Researcher: The surface in question is a patch of thioredoxin from Neoptera, made up of the loop at its redox-active site, neighbouring loops, parts of helices and a little strand. The binder covering it is a nanobody, numbered sequentially along its chain rather than by an antibody scheme.

The target sequence is: MPHLIQDSNDLKNQLKEAGAKLVVIDFFATWCGPCKIIAPRLEELAKEYEGRVVVLKVDVDECEDIAMEYNISSMPTFVFIKGSQQIYSFAGANPEKLADYVEKNA

The starting binder is: QVQLVESGGGLVQPGGSLRLSCAASGFTFSKRMMTWVRQAPGKGPEWIAVILASGMIFRTDSTKGRFTISRDNAKNTLYLQMTSLKPEDTALYYCAKLSEFGGEIAYRGPGTQVTVSS

The two are predicted to dock like this:
């Protein structure tokens, strides 16, 4: 189940708890049509990789400070983190690319 | 009474530029997030960009950074700077005031037509 980030402290805690697991952060907004289109695919991946991949969601309207920290200007944007290091990111609702990067780095 | 009135559209050649304007009245413009949306014939509405009250900007990836939203709070005016225009950018462009919650369109203008054709 993807976890909706409440604030910066919540994000820090989730990254800490993830340990060595792959973390996927979905930067989205409710006004973003493509974000809505790809959301079901992300939910499927979260179920498929439960226990192996941590899936986080950040609403850019609710968490402007986090969006700024990650330099988010295009949506949706997916950020991949492993071992406390950002290893990849991409923008756009590309479900195959999302699935490939999750599989490759899980 | 909320009013949004767009202008600046027209016929332009591929590769050209246009600056769209949206005159806003009837609400505290500087405190609201504002968006540009376009609708091509036979297609559903497509959001283009949003500017928050804080001034943060988010845009759709589909325009590949060619369109820039901005605002002038002193003039209650929203802008869309369009560059490197392509035929697929042909659409009715309108500005909208999003709802305070949920990000749905609360009010929109009648729009300004942009036609990109050689």
């Amino acid at each position: 189940m993807p976890h909706l980030i409440q604030d910066s402290n919540d994000l820090k805690n989730q990254l800490k708890e993830a340990g060595a697991k792959l973390v996927v952060i979905d930067f989205f907004a409710t006004w973003c049509g493509p974000c809505k289109i790809i959301a079901p695919r992300l939910e499927e991946l979260a179920k498929e990789y439960e226990g192996r991949v941590v899936v986080l969601k950040v609403d850019v309207d609710e968490c402007e400070d986090i969006a700024m920290e990650y330099n988010i200007s295009s949506m949706p944007t997916f950020v991949f983190i492993k071992g406390s290091q950002q290893i990849y990111s991409f923008a756009g609702a590309n479900p195959e690319k999302l699935a490939d990067y999750v599989e490759k780095n899980a | 009474q909320v009013q949004l009135v767009e202008s600046g559209g027209g016929l332009v050649q591929p590769g050209g530029s246009l600056r769209l304007s949206c005159a806003a009245s009837g609400f505290t413009f500087s405190k609201r997030m504002m968006t540009w949306v376009r609708q091509a014939p036979g297609k559903g509405p497509e959001w283009i960009a949003v500017i928050l009250a804080s001034g943060m900007i988010f845009r759709t990836d589909s325009t590949k950074g060619r369109f820039t939203i901005s605002r002038d709070n002193a003039k209650n005016t929203l802008y869309l700077q369009m560059t490197s225009l392509k035929p697929e950018d042909t659409a009715l462009y309108y500005c909208a005031k999003l709802s305070e919650f949920g990000g749905e369109i609360a009010y929109r203008g009648p729009g300004t037509q942009v036609t990109v054709s050689s």

How do they meet?

Modeller: The structures and binding effects here are all computed, not measured, and may be mistaken. The binder's Trp47, Val50, Phe58 and Leu98 gather around target Trp31. In CDR2, Leu52, Ser54 and Met56 meet the target helix at Glu64, while the backbone of Arg59 pairs with that of target Ser73 and Met75.

Researcher: The first step combines p.Ile57Thr in CDR2 and p.Ala106Asp in CDR3. Is this variant a stronger binder than the start?

Modeller: Yes, it is predicted to be stronger, and it becomes the baseline. Binder residue 57 only grazes target Ile72 and Ser73 before and after, and residue 106 has no lasting contact in either form. Elsewhere, the binder's framework Asp61 gains a backbone hydrogen bond with target Met75. That may help, but neither replacement can be credited alone.

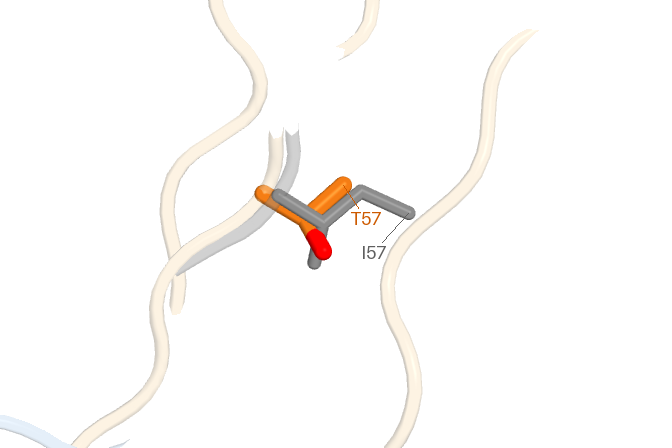
The p.Ile57Thr site, old side chain gray and new orange, with no target residue near enough to appear in blue. Dashes in these pictures mark polar contacts in a single prediction; a bond that most other predictions lack is treated as absent in the text.

Researcher: Would p.Phe101Lys in CDR3 make the binder better?

Modeller: Probably, yes, by a large predicted margin, so Lys101 joins the baseline. Neither side chain settles against the target, though binder Phe58 adds a contact with target Ser73. Lysine may suit an exposed position better than a hydrophobic ring, but the contacts hardly explain so large a gain.

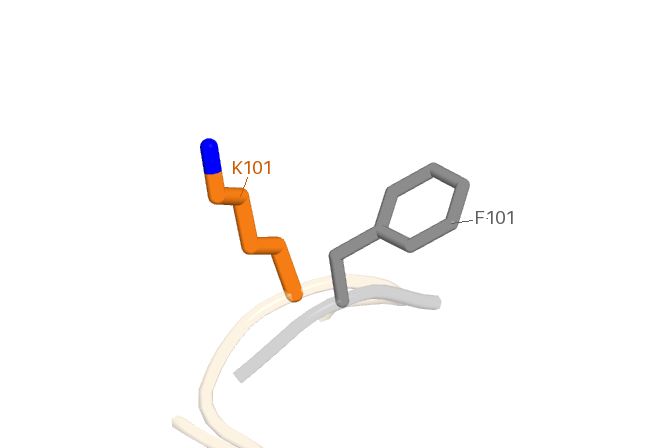
The p.Phe101Lys site, with no target residue close enough to draw.

Researcher: Does p.Arg32Tyr in CDR1 enhance binding to the target?

Modeller: No, it reduces predicted binding, and the binder keeps Arg32. Neither residue holds a contact with the target. A positive charge is lost, but the interface offers no direct explanation.

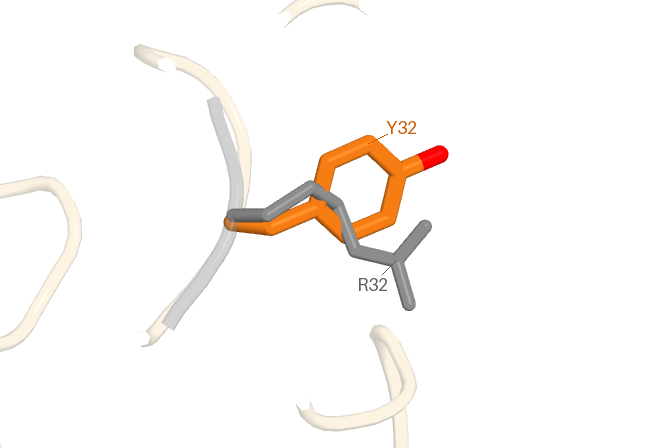
The p.Arg32Tyr site, with no target residue in drawing range.

Researcher: Is the p.Met56Phe variant, in CDR2, stronger than the baseline?

Modeller: No, it is modelled as far weaker. Either side chain rests against target Glu64 and Met68, but binder Met33 loses its contact with target Asp61. Perhaps flexible methionine adapts to the helix in a way that a rigid ring cannot.

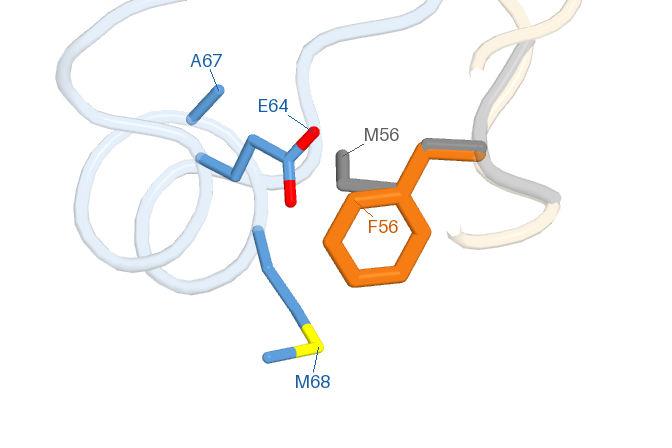
The p.Met56Phe replacement beside target Glu64, Ala67 and Met68.

Researcher: Would p.Phe58Tyr in CDR2, together with p.Gly102His in CDR3, improve the binder?

Modeller: Probably not; the pair looks worse. Tyr58 keeps the ring's contacts with target Trp31, Val60, Ala67, Ile72 and Met75, but loses Ser73. His102 merely brushes target Thr30, where glycine makes a backbone hydrogen bond, and binder Met33 parts from target Asp61. This step cannot separate the two replacements.

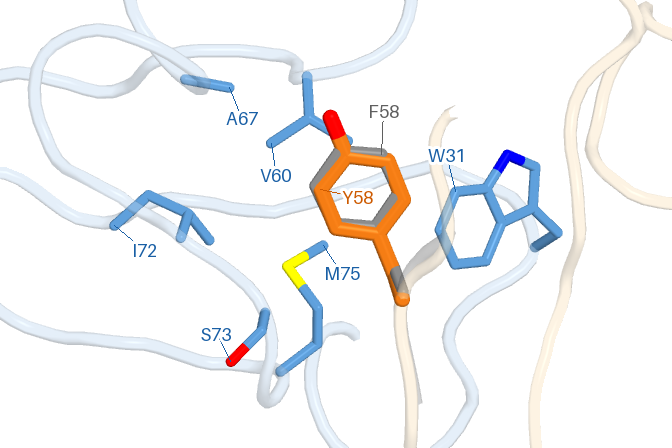
The p.Phe58Tyr replacement among target Trp31, Val60, Ala67, Ile72, Ser73 and Met75.

Researcher: Does p.Leu52Ile in CDR2 enhance binding?

Modeller: No, it sharply reduces computed binding. Isoleucine still lies against target Glu64, but binder Met33 loses touch with target Trp31 and Asp61. Moving the side chain's branch closer to the backbone may disturb the neighbouring packing, even with size unchanged.

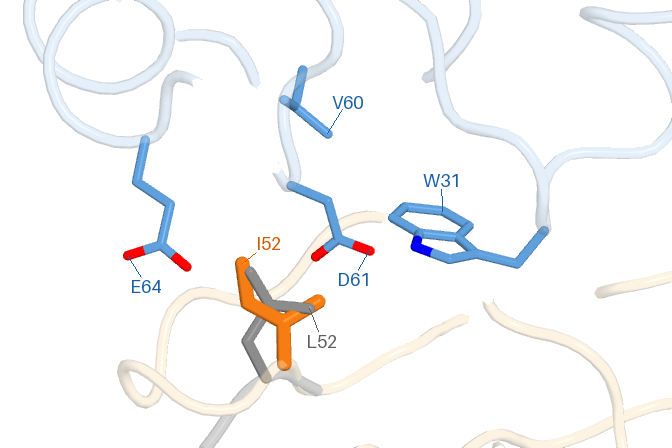
The p.Leu52Ile replacement with target Trp31, Val60, Asp61 and Glu64.

Researcher: Is the p.Phe58Lys variant a stronger binder than the baseline?

Modeller: No, it is predicted to be far weaker. Phenylalanine occupies a largely hydrophobic pocket that includes target Trp31, Ile72 and Met75. The variant has no reliable placement, so its contacts are unknown, but burying a charge there would plausibly be costly.

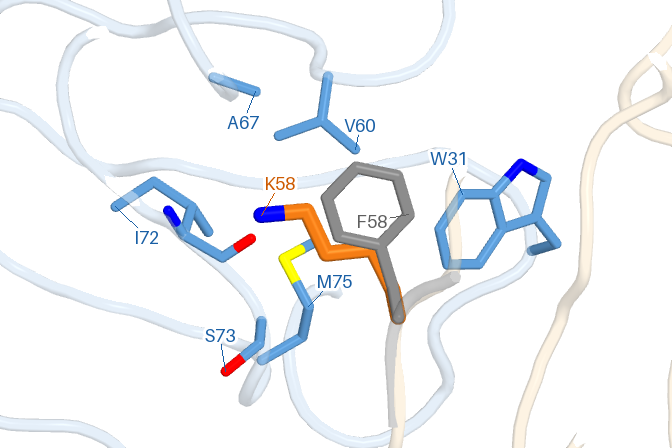
The p.Phe58Lys variant laid onto the earlier design's pose, with target residues including Trp31, Ile72 and Met75.

Researcher: Would p.Arg59Phe in CDR2 make the binder better?

Modeller: Probably not; it looks much worse. Residue 59 keeps its backbone hydrogen bonds with target Ser73 and Met75, but the one from binder Asp61 to target Met75 disappears. The arginine side chain may help position this stretch, even though the bonding runs through the backbone.

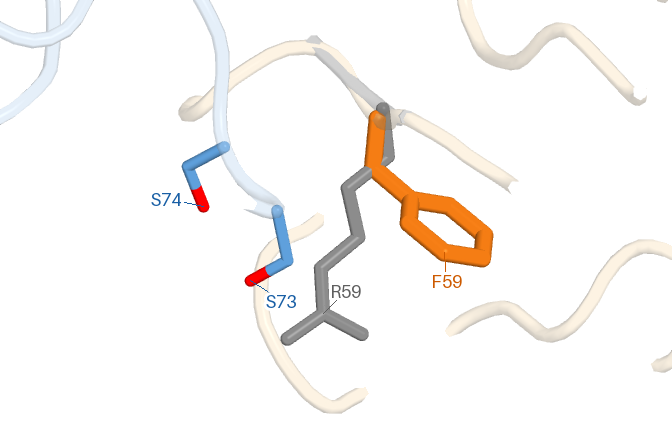
The p.Arg59Phe replacement beside target Ser73 and Ser74.

Researcher: Does p.Phe58Tyr on its own enhance binding?

Modeller: No, it greatly reduces predicted binding. Again the ring loses target Ser73, and binder Met33 loses target Asp61, so those losses do not require His102. Tyrosine adds only a hydroxyl, which suggests that the pocket has little tolerance for extra length or polarity.

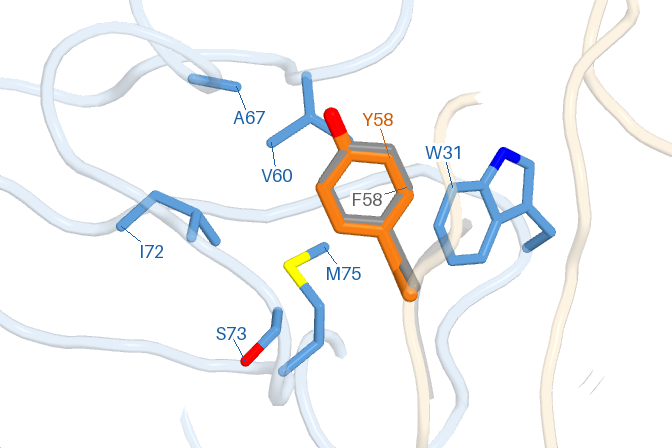
The p.Phe58Tyr replacement alone, with target residues including Trp31, Ser73 and Met75.

Researcher: Is a variant with p.Arg59Asn and, in CDR3, p.Leu98Trp stronger than the baseline?

Modeller: No, it is computed to be far weaker. In the baseline, Arg59 pairs with the target backbone and Leu98 leans on target Trp31. The variant cannot be placed with confidence. A bulky tryptophan might crowd Trp31, but either replacement could be responsible.

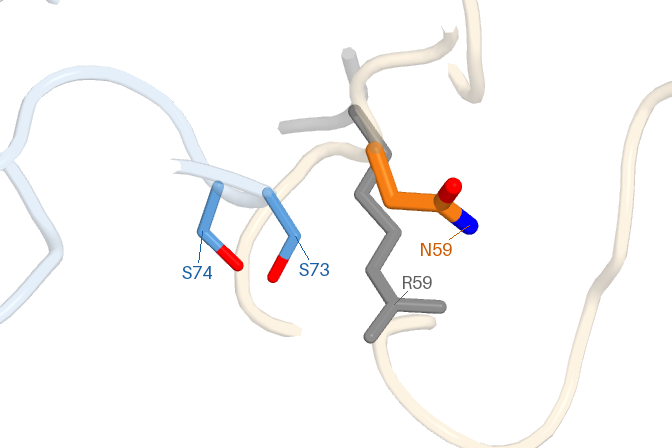
The p.Arg59Asn replacement with target Ser73 and Ser74.

Researcher: Would p.Gly102Asn make the binder better?

Modeller: Probably not; it looks about unchanged, and the baseline keeps glycine. The hydrogen bond to target Thr30 survives, presumably because it comes from the backbone and asparagine can hold a similar shape there.

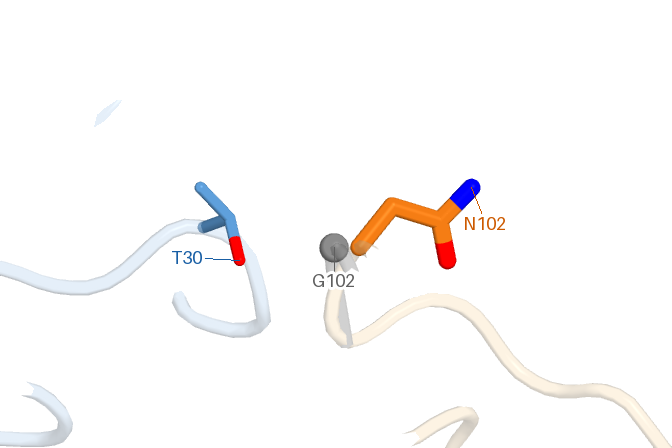
The p.Gly102Asn replacement beside target Thr30.

Researcher: Does p.Phe58Val enhance binding?

Modeller: No, modelled binding falls steeply. Where phenylalanine reaches across the pocket to target Trp31, Ala67 and Met75, the valine variant gives no trustworthy bound arrangement. Hydrophobicity alone seems insufficient, and the ring's size and shape probably matter too.

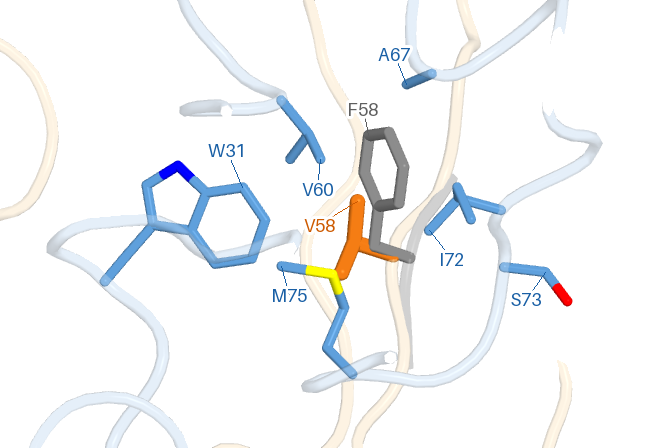
The p.Phe58Val variant laid onto the earlier design's pose, with target residues including Trp31, Ala67 and Met75.

Researcher: Is the binder stronger with p.Ser54Ala in CDR2 and p.Gly103Thr in CDR3?

Modeller: No, it is predicted to be far weaker. Alanine has no hydroxyl, and serine's hydrogen bond to target Glu64 gives way to a faint touch. Gly103 skims target Trp31 and Thr30, whereas Thr103 skims only Thr30. Binder Asp61 also loses its backbone bond to target Met75. The missing bonds are plausible causes, though each replacement's share is unclear.

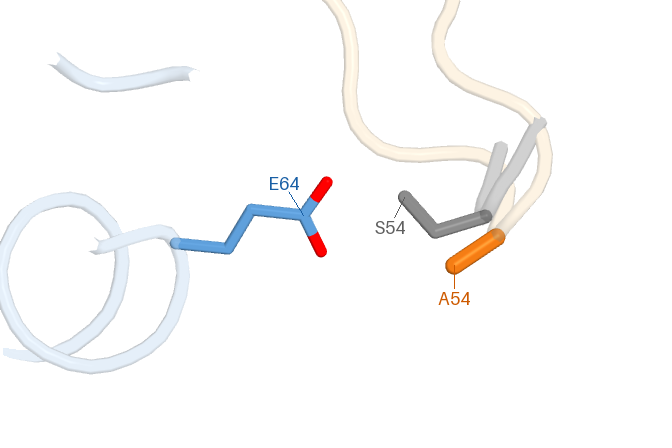
The p.Ser54Ala replacement beside target Glu64.

Researcher: Would p.Arg59Tyr improve the binder?

Modeller: Probably not; it looks far worse. As with phenylalanine, the backbone pairing with target Ser73 and Met75 persists while binder Asp61 loses its bond to Met75. Binder Met33 also leaves target Asp61. An aromatic ring seems a poor substitute for the flexible, charged arginine.

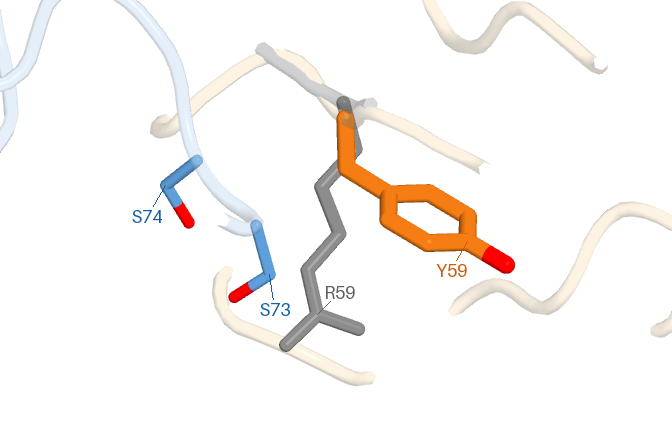
The p.Arg59Tyr replacement beside target Ser73 and Ser74.

Researcher: Does combining p.Ser54Trp with p.Arg59His enhance binding?

Modeller: No, it strongly reduces expected binding. No dependable pose emerges, so the fate of the hydrogen bonds to target Glu64, Ser73 and Met75 is unknown. Tryptophan may be too large for serine's place, but the loss of arginine could matter as much.

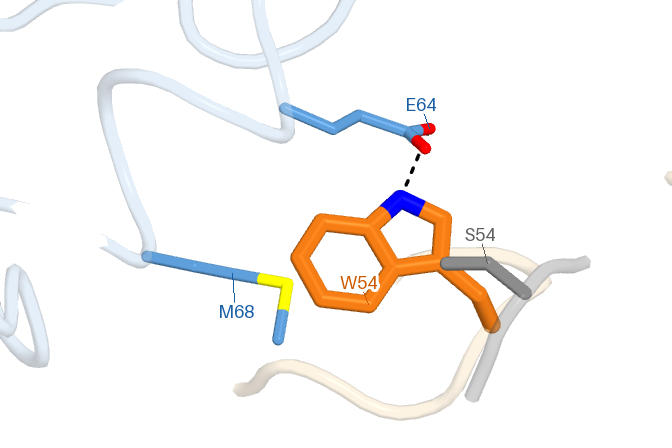
The p.Ser54Trp replacement with target Glu64 and Met68.

Researcher: Is the p.Ser54Gly variant stronger than the baseline?

Modeller: No, it is far weaker in the predictions. The hydrogen bond to target Glu64 goes, and glycine makes no lasting contact instead. This single replacement supports the idea that the serine hydroxyl is a valuable partner for the carboxylate, although glycine may also loosen the loop.

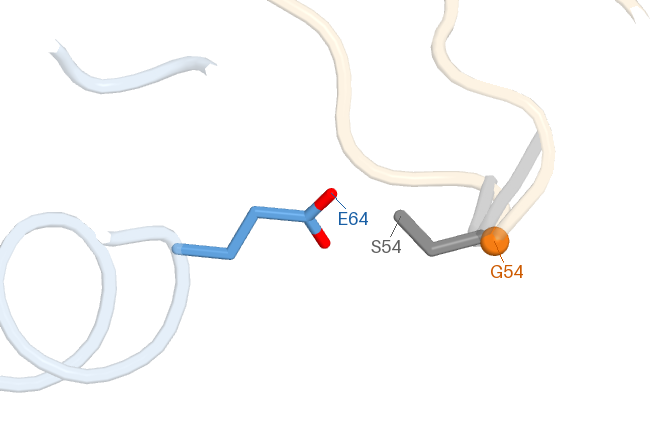
The p.Ser54Gly replacement beside target Glu64.

Researcher: Would p.Met33Lys in CDR1 make the binder better?

Modeller: Probably, yes; it is predicted to be better, and Lys33 enters the baseline. Methionine lies against target Trp31 and Asp61. Lysine gives up Trp31 but stays against that aspartate and forms a salt bridge with it. Pairing opposite charges appears to outweigh the lost hydrophobic contact.

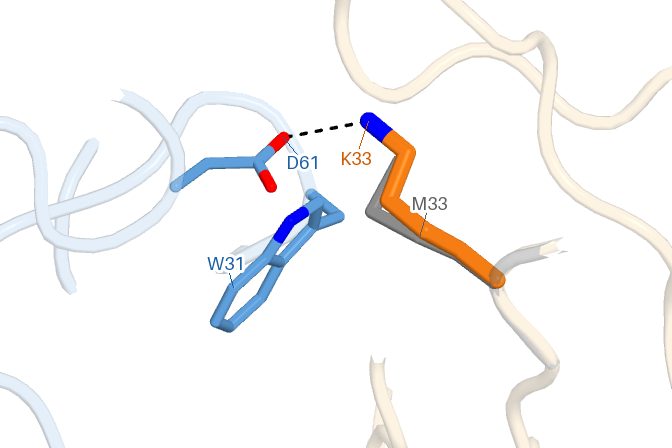
The p.Met33Lys replacement with target Trp31 and Asp61.

Researcher: Does p.Leu52Lys together with p.Arg59Gly enhance binding?

Modeller: No, it greatly reduces predicted binding. Leu52 simply rests on target Glu64, whereas Lys52 forms salt bridges with target Asp61 and Glu64 and a hydrogen bond to the backbone of target Val60. Gly59 keeps the backbone pairing, and binder Asp61 gains a backbone bond to target Ser74.

However, packing is lost between binder Lys33 and target Asp61, binder Trp47 and target Met75, and binder Phe58 and target Ala67. The lysines may compete for one aspartate, or glycine may make its segment too mobile; this step cannot tell. New polar contacts do not guarantee a better design.

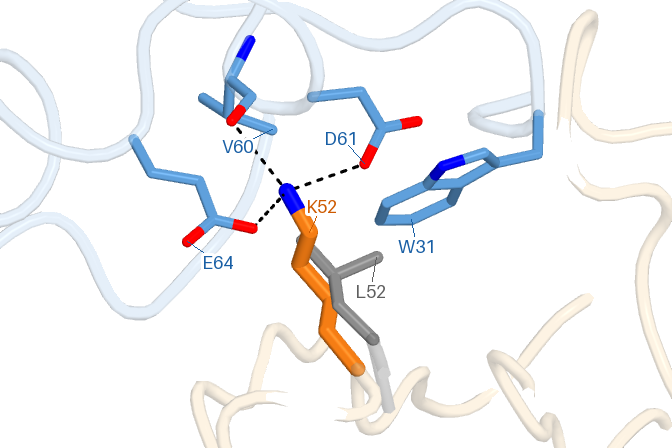
The p.Leu52Lys replacement with target Trp31, Val60, Asp61 and Glu64.

Researcher: Which design ranks highest overall?

Modeller: The one carrying p.Ile57Thr, p.Ala106Asp, p.Phe101Lys and p.Met33Lys. It is predicted to bind far better than the start, with a confidently modelled interface.

Its sequence is: QVQLVESGGGLVQPGGSLRLSCAASGFTFSKRKMTWVRQAPGKGPEWIAVILASGMTFRTDSTKGRFTISRDNAKNTLYLQMTSLKPEDTALYYCAKLSEKGGEIDYRGPGTQVTVSS

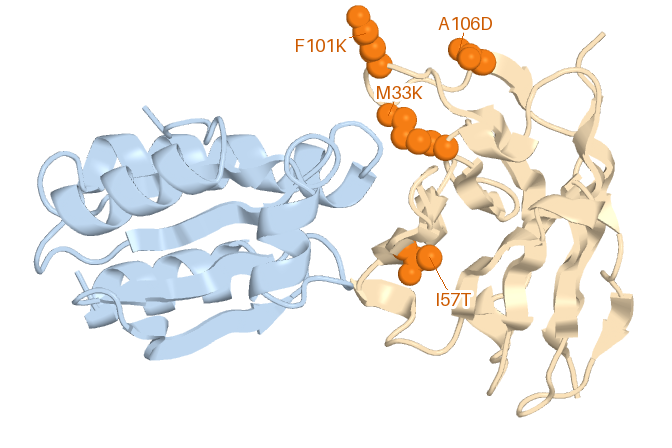
The whole final complex, target pale blue and binder pale orange, with side chains that differ from the start as orange spheres.

Researcher: What does this target want from a binder?

Modeller: The predictions favor a closely fitted hydrophobic centre with polar partners for the acidic residues beside it. Phenylalanine at binder position 58 suits the pocket by target Trp31 and Met75, with binder Trp47, Val50 and Leu98 also surrounding that tryptophan. On the acidic side, they favor lysine at 33 for target Asp61 and serine at 54 for target Glu64, with Leu52 and the flexible Met56 against the helix.

Binder Arg59 and Asp61 pair with the target backbone, and arginine is preferred even though other residues can keep its hydrogen bonds. Away from direct contact, Lys101 and Arg32 fare better than the aromatic alternatives, for uncertain reasons.

The predictions argue against a smaller, charged or hydroxyl-bearing residue at 58, aromatic rings at 56 or 59, isoleucine at 52, and removing the hydroxyl at 54.